The target was a thioredoxin-like fold domain-containing protein from Granulosicoccus.

Target sequence: MLPELILYFREGCHLCEDMEQLLGELLEPDTFHLTRVDIDEDPVLRERYNVRVPVLSLVRLSQNRGSETGAHLEPIAVRSIADLPSDDEQIVLSEHFLDLEAVREALASYNRKLLAACTSPAE

Starting nanobody, numbered sequentially: QVQLQESGGGLVQAGGSLRLSCAASGSIDSIDLMGWYRQAPGKEREQVAGITPSGVTNYADSVKGRFTISRDNDTVYLQMNSLKPEDTAVYYCAAFRLPRDLLLPLEIYWGQGTQVTVSS

Modelled complex:
Amino acid sequence: MLPELILYFREGCHLCEDMEQLLGELLEPDTFHLTRVDIDEDPVLRERYNVRVPVLSLVRLSQNRGSETGAHLEPIAVRSIADLPSDDEQIVLSEHFLDLEAVREALASYNRKLLAACTSPAE
Amino acid sequence: QVQLQESGGGLVQAGGSLRLSCAASGSIDSIDLMGWYRQAPGKEREQVAGITPSGVTNYADSVKGRFTISRDNDTVYLQMNSLKPEDTAVYYCAAFRLPRDLLLPLEIYWGQGTQVTVSS
């Protein structure tokens, strides 16, 4: 289960293109999923992100809905704009300029939490 | 270990140019990103520019169009044109290594810094 990154972008944004190219150059492609969200396709996204793009976020691990134990974590799958996480379901890692240290630490922390959940006994 | 040595700093009048160089040595066989940072007195260190081995670059908004980063193997250059007094800072070279183990943090190596002073 790979971490899901969301890149909020706008067409013609050079900083957005730079951030996406750096991600592809610096991170192994099979270590994460990248969802590209064009903010101009939704008036709410446009209002929220207009001057902020590029924004890179990580979808938080959440408890599996319907699990009564609470010990099982699953990545939130983002399959469409309608499935985008709310603000408390994602962590902003970078705006405008790629913060490689923040991104790497967040991915490492995410993977450690996922591994711990797979090996932790139910309480 | 990676050692980074900056050079090319100095005093220049506003509107002038300087070229910074950063030579990497030591265990340099998997440096994934190199870049320039700067820190003015009383301010936090900020990113200026970065470059990948394939030549993908990025720049802070405050320097875009005036500064150009380039790379020749493990030596990185920063061409600084149209310098302003606001560019006065200590400039640091940085090198970044991403360990193959995804659970490990980024390795960051810093140079000692070179002073750039832009007089009006």

All structures and outcomes here are computational predictions, and none was measured.

## Variant 1

The binder received D32N and M34I in CDR1 and L98I in CDR3. D32 had grazed target L26, M34 had no steady contact, and L98 had rested against target L26 and R104. The variant ranked worse than the starting design, which remained the working design. Its pose was uncertain, leaving these mild substitutions' effects unexplained.

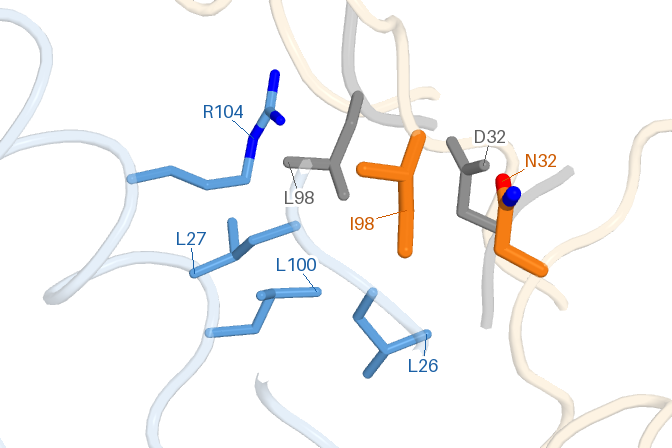
L98I and D32N near target L26 and R104, with old side chains gray, new ones orange and target residues blue. Only one of the repeated predictions is pictured each time, with dashes for its possible hydrogen bonds; a bond that most other predictions lack is treated as absent in the text.

## Variant 2

L98I was paired with L106Y, replacing a CDR3 leucine that had nestled against L100, E101 and R104 on a target helix. This ranked far worse, with no reliable pose. Tyrosine may have been too bulky there.

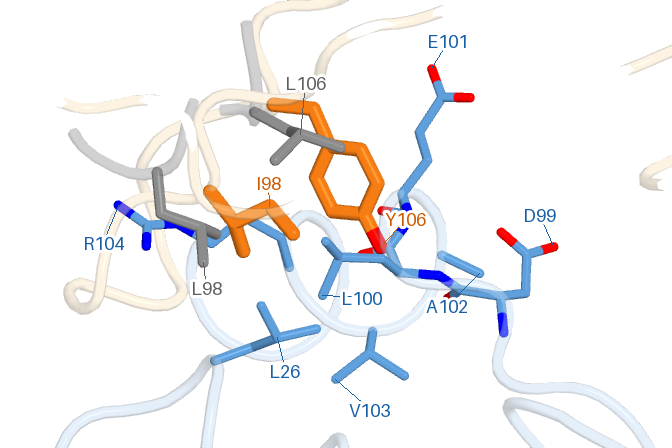
L106Y and L98I, overlaid on the earlier pose, near target L26, L100 and R104.

## Variant 3

S54H replaced a CDR2 serine hydrogen-bonded to target E25, L102V shortened a side chain touching target T31, and L106W enlarged the leucine on the helix. The ranking became far worse. No dependable pose emerged, but crowding by tryptophan and loss of the serine's bond were both plausible causes.

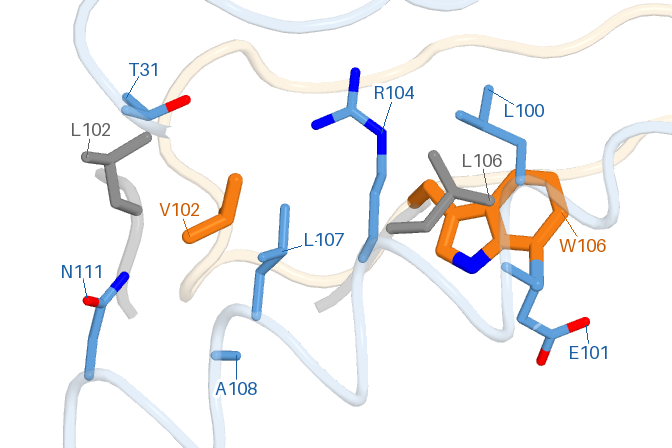
L106W and L102V near target T31, L100 and R104.

## Variant 4

T52V removed a hydroxyl beside target E25 and L26, P105V replaced a proline that skimmed target R104 and E105, and L106E introduced a charge. The variant ranked far worse and could not be placed reliably. Glutamate may have suited neither the target's nonpolar L100 nor its acidic E101.

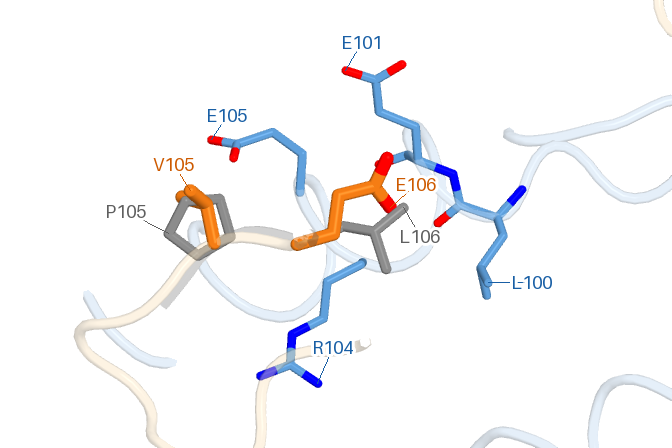
L106E and P105V, overlaid on the earlier pose, near target L100, E101 and R104.

## Variant 5

L33V shortened a CDR1 residue lying against target L26 and L100. P99K and L104E changed CDR3 residues whose backbones hydrogen-bonded to target R104. A far worse ranking followed, with the pose unresolved. Losing proline's rigidity could have unsettled the loop that presented those bonds.

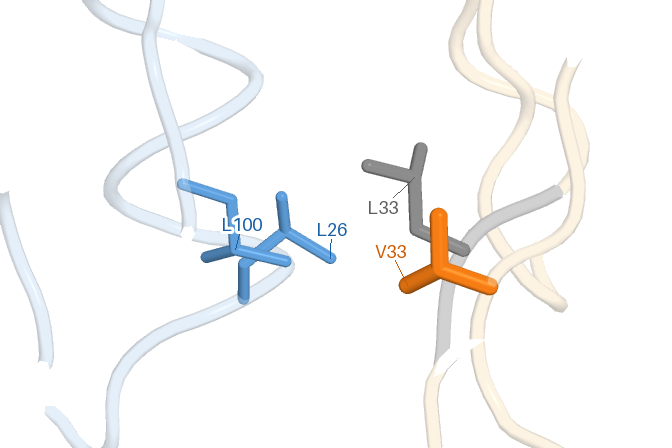
L33V beside target L26 and L100.

## Variant 6

D32Y put a ring at the edge of target L26, while L104P altered a residue whose backbone bonded to target R104. The pair ranked far worse and gave no trustworthy pose. Proline restricts the backbone and lacks an amide hydrogen, so it may have distorted CDR3.

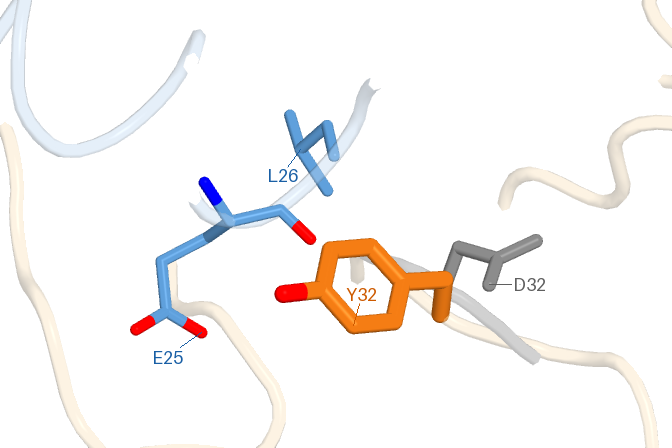
D32Y, overlaid on the earlier pose, near target E25 and L26.

## Variant 7

D32F came with V56F and N58Q in CDR2. V56 had touched Q21 and L22 on another target helix, and N58 had touched its D18 and L22. This combination ranked far worse. The pose was uncertain, though either phenylalanine could have taken up too much room.

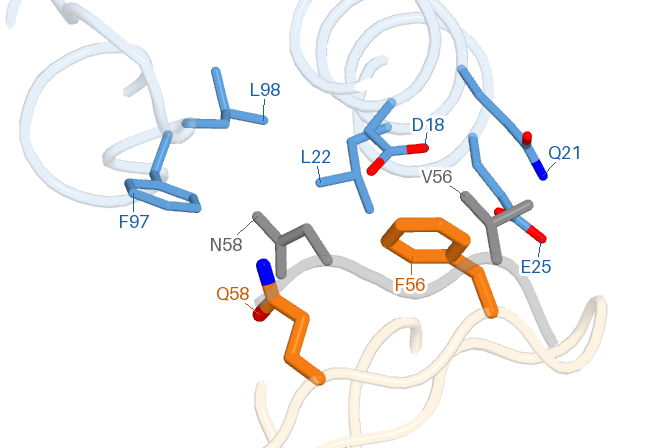
V56F and N58Q near target D18, Q21, L22 and F97.

## Variant 8

D32M, S54N and L98V changed the binder's light contact with target L26, its hydrogen bond to E25 and its packing against L26 and R104, respectively. The result ranked far worse, without a settled pose. Valine may have reached too little of the target, or asparagine may have missed E25.

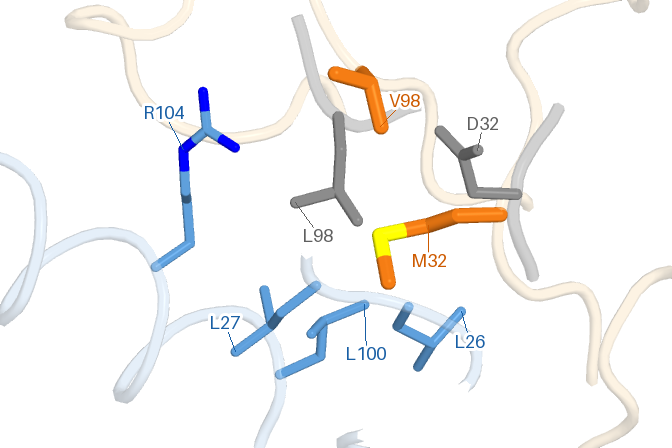
L98V and D32M, overlaid on the earlier pose, near target L26 and R104.

## Variant 9

S54R offered a positive charge in place of the serine bonded to target E25, and L106Y returned beside target L100. Together they ranked far worse and yielded no credible pose. Every variant altering binder position 54 or 106 had fared poorly, suggesting tight spatial requirements, though neither was changed alone.

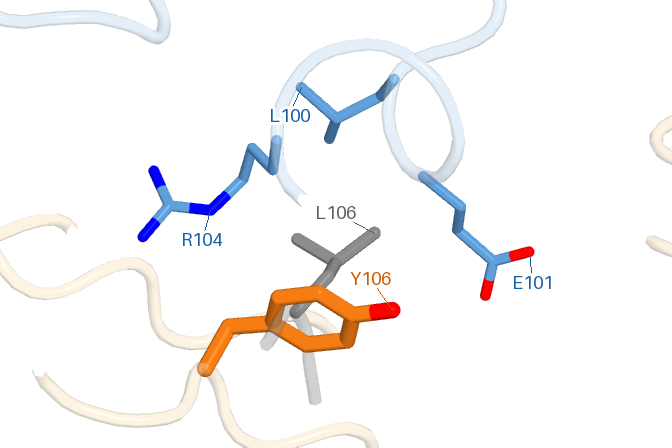
L106Y beside target L100, E101 and R104.

## Variant 10

L33D and S54N were combined with I108R, which replaced a CDR3 isoleucine resting on target E101. The variant ranked far worse, its placement unclear. Aspartate against the target's L26 and L100 would probably have buried a charge without a partner.

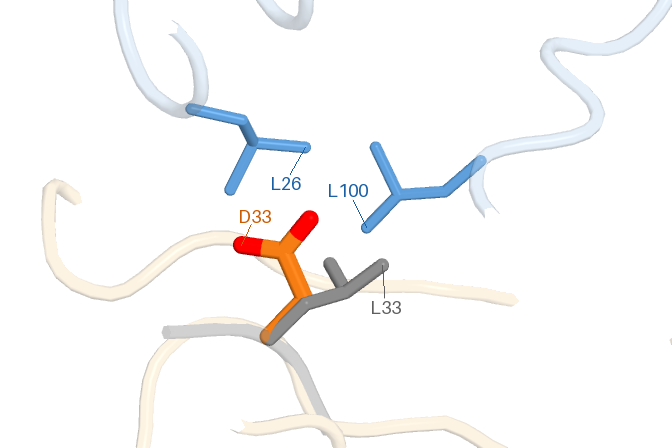
L33D, overlaid on the earlier pose, beside target L26 and L100.

## Variant 11

D32G removed the side chain near target L26, and Y59F took the hydroxyl from a CDR2 tyrosine that brushed target L15 and F97. This ranked worse, so the starting sequence remained the working design.

G32 and F59 stayed marginal to the interface. Binder T52 gained a hydrogen bond to target E25, and CDR3 gained packing on target L107 and A108. However, binder D101 and L103 lost their backbone bonds to target R104 and R112, and L103 left N111. Those losses may have outweighed the gains.

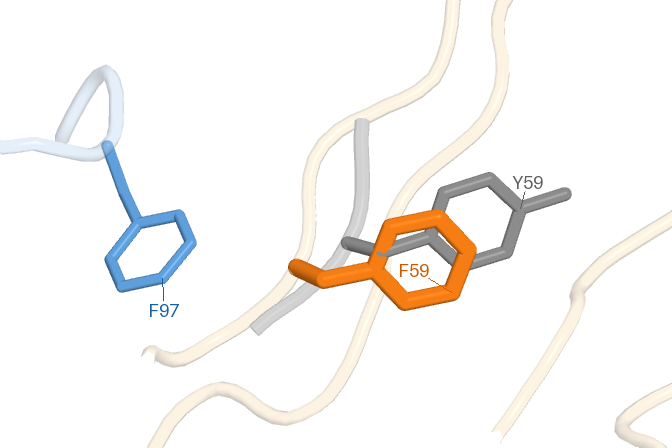
Y59F beside target F97.

## Variant 12

D32A accompanied V56R and N58L, which replaced the residues flanking target L22. The design ranked far worse, and no convincing pose was found. A long, charged arginine may have fitted poorly where compact valine had sat.

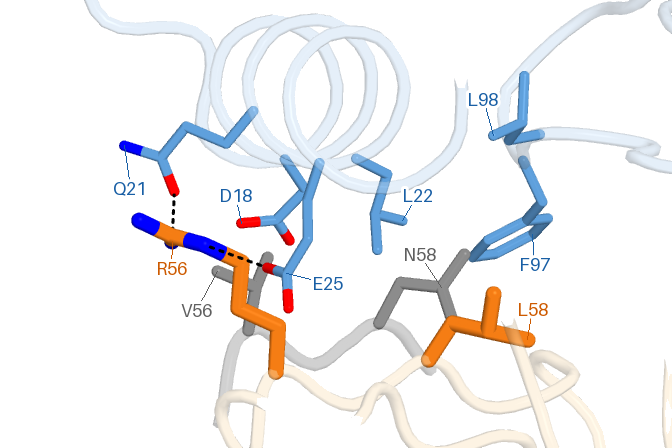
V56R and N58L near target D18, Q21, L22 and E25.

## Variant 13

S54G removed the hydroxyl bonded to target E25, N58L the amide near D18 and L22, and I108T some of the bulk against E101. Far worse was again the ranking. With the pose in doubt, the loss of polar groups from CDR2 was only a possible explanation.

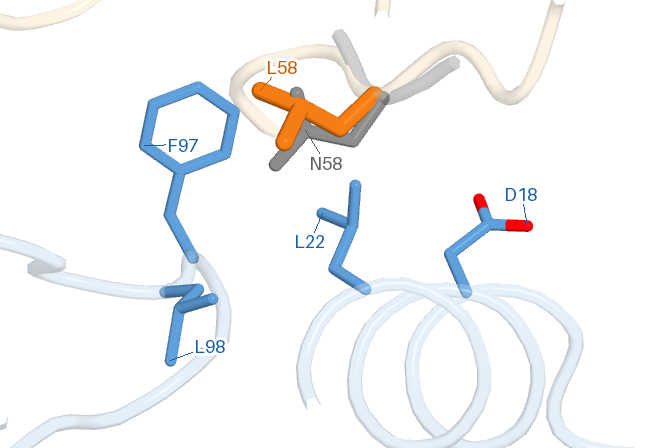
N58L near target D18, L22, F97 and L98.

## Variant 14

N58Q lengthened the side chain touching target D18 and L22, while F96H replaced a CDR3 phenylalanine lying on target L100. The variant ranked better and became the working design.

Q58 kept L22, reached the target loop at F97 and L98, and hydrogen-bonded to that L98's backbone. The binder's new histidine made no steady contact. Framework D61 packed against and bonded to target H96, and binder T52 traded packing on E25 for a hydrogen bond. Binder D101 lost its bond to R104, and L103 left N111. Glutamine's extra reach probably helped, although it had not rescued variant 7 and F96H may have contributed.

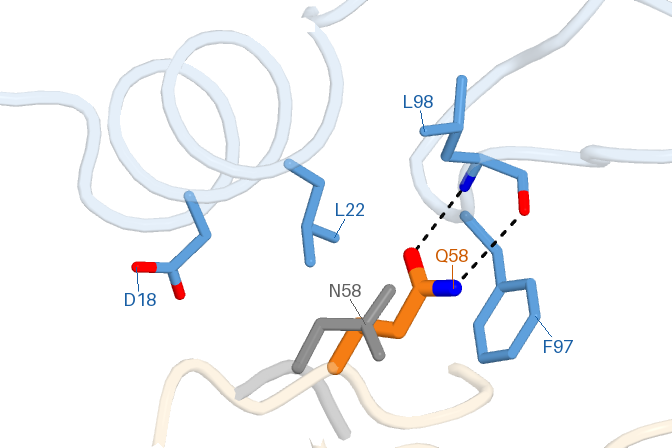
N58Q near target D18, L22, F97 and L98.

## Variant 15

Q58L removed the amide bonded to the target loop, Y59I replaced the tyrosine grazing target F97, and L98D put a charge against target L26, L100 and R104. This ranked far worse than the working design and had no reliable pose. Leucine could not supply glutamine's hydrogen bond, and aspartate probably suited the target's leucines poorly.

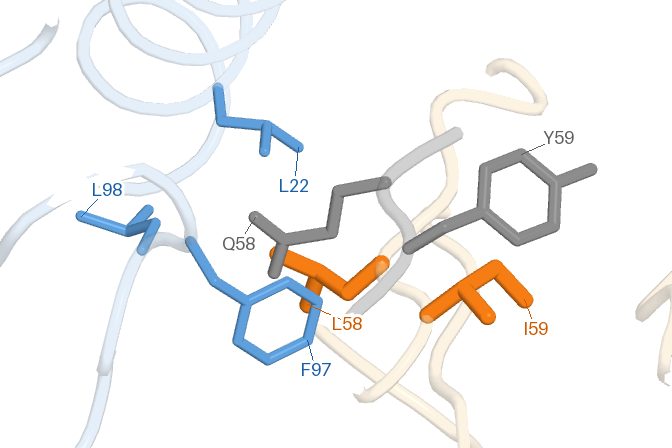
Q58L and Y59I near target L22, F97 and L98.

## Variant 16

M34I, L98I and L102I introduced isoleucines. M34 had lacked steady contact, binder L98 had touched target L26, L100 and R104, and L102 had touched T31, R104 and L107. The ranking was better, and all were carried forward.

I34 still made no steady contact, I98 kept its partners, and I102 gave up T31. Binder D101 regained its backbone bond to R104, while T52 lost contact with L26. Branching near the backbone may have steadied CDR3. Since M34I and L98I had also appeared in variant 1, their effect apparently depended on the surrounding sequence.

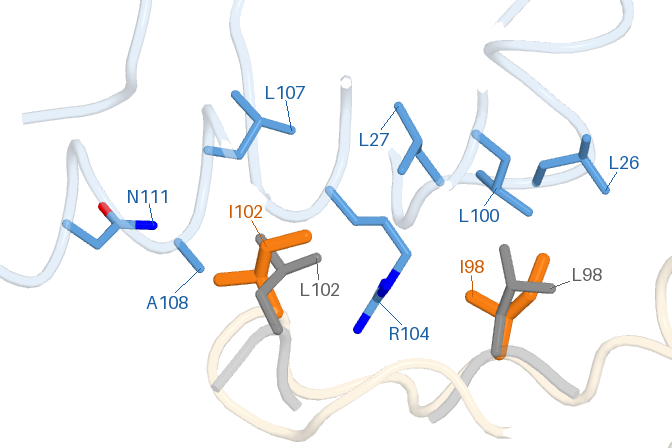
L102I and L98I near target L26, L100, R104 and L107.

## Variant 17

D32S, L33Y and Y59I came together. D32 had brushed target L26, L33 had packed against it, and Y59 had skimmed target F97. This variant ranked better, and its substitutions were kept.

The new residues made the same contacts as the old. Binder A60 gained packing on target F97 and T52 on E25, while K64 lost target L15. The smaller residue at 59 may have let the framework approach the target loop, but the contacts did not single out a cause.

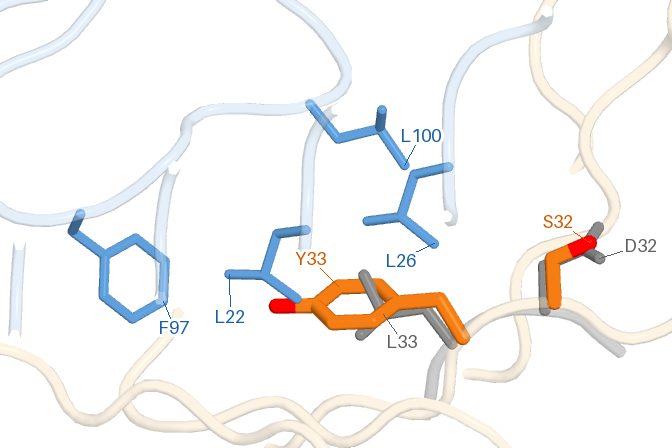
L33Y and D32S near target L22, L26, F97 and L100.

## What the predictions favored

Variant 17 was the best design overall and ranked far better than the start, with a confidently predicted interface. It carried D32S, L33Y, M34I, N58Q, Y59I, F96H, L98I and L102I.

Final sequence: QVQLQESGGGLVQAGGSLRLSCAASGSIDSISYIGWYRQAPGKEREQVAGITPSGVTQIADSVKGRFTISRDNDTVYLQMNSLKPEDTAVYYCAAHRIPRDILLPLEIYWGQGTQVTVSS

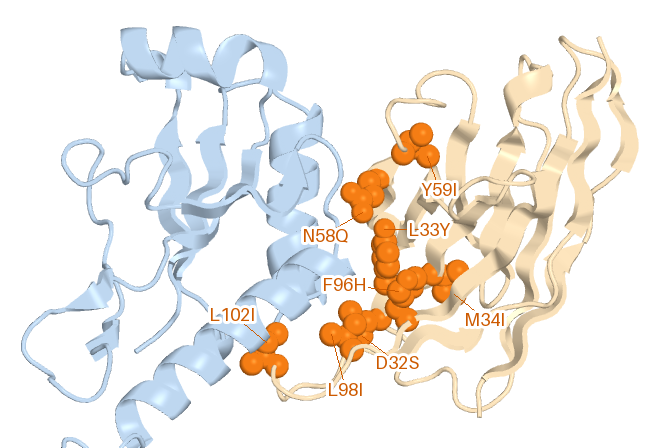
The final complex, with the target pale blue, the binder pale orange and side chains differing from the start as orange spheres.

The predictions favored substantial, uncharged side chains over the target's L26 and L100, supplied by binder Y33, I98 and L106. Target R104 was held by the backbones of binder P99, D101 and L104. Nearby, binder I102 and L103 covered target L107 and A108, and R100 formed a salt bridge with E28.

In CDR2, they favored small hydroxyl-bearing residues at 52 and 54 for target E25, compact valine at 56 against Q21 and L22, and glutamine at 58 to reach the backbone of target L98. Framework Q47, A60 and D61 engaged the target loop at H96 and F97.

The predictions argued against acidic residues at binder 33, 98 or 106, aromatic rings at 56 or 106, leucine at 58, and replacing S54, P99 or L104. Because substitutions always came in groups, each of these preferences remained an inference.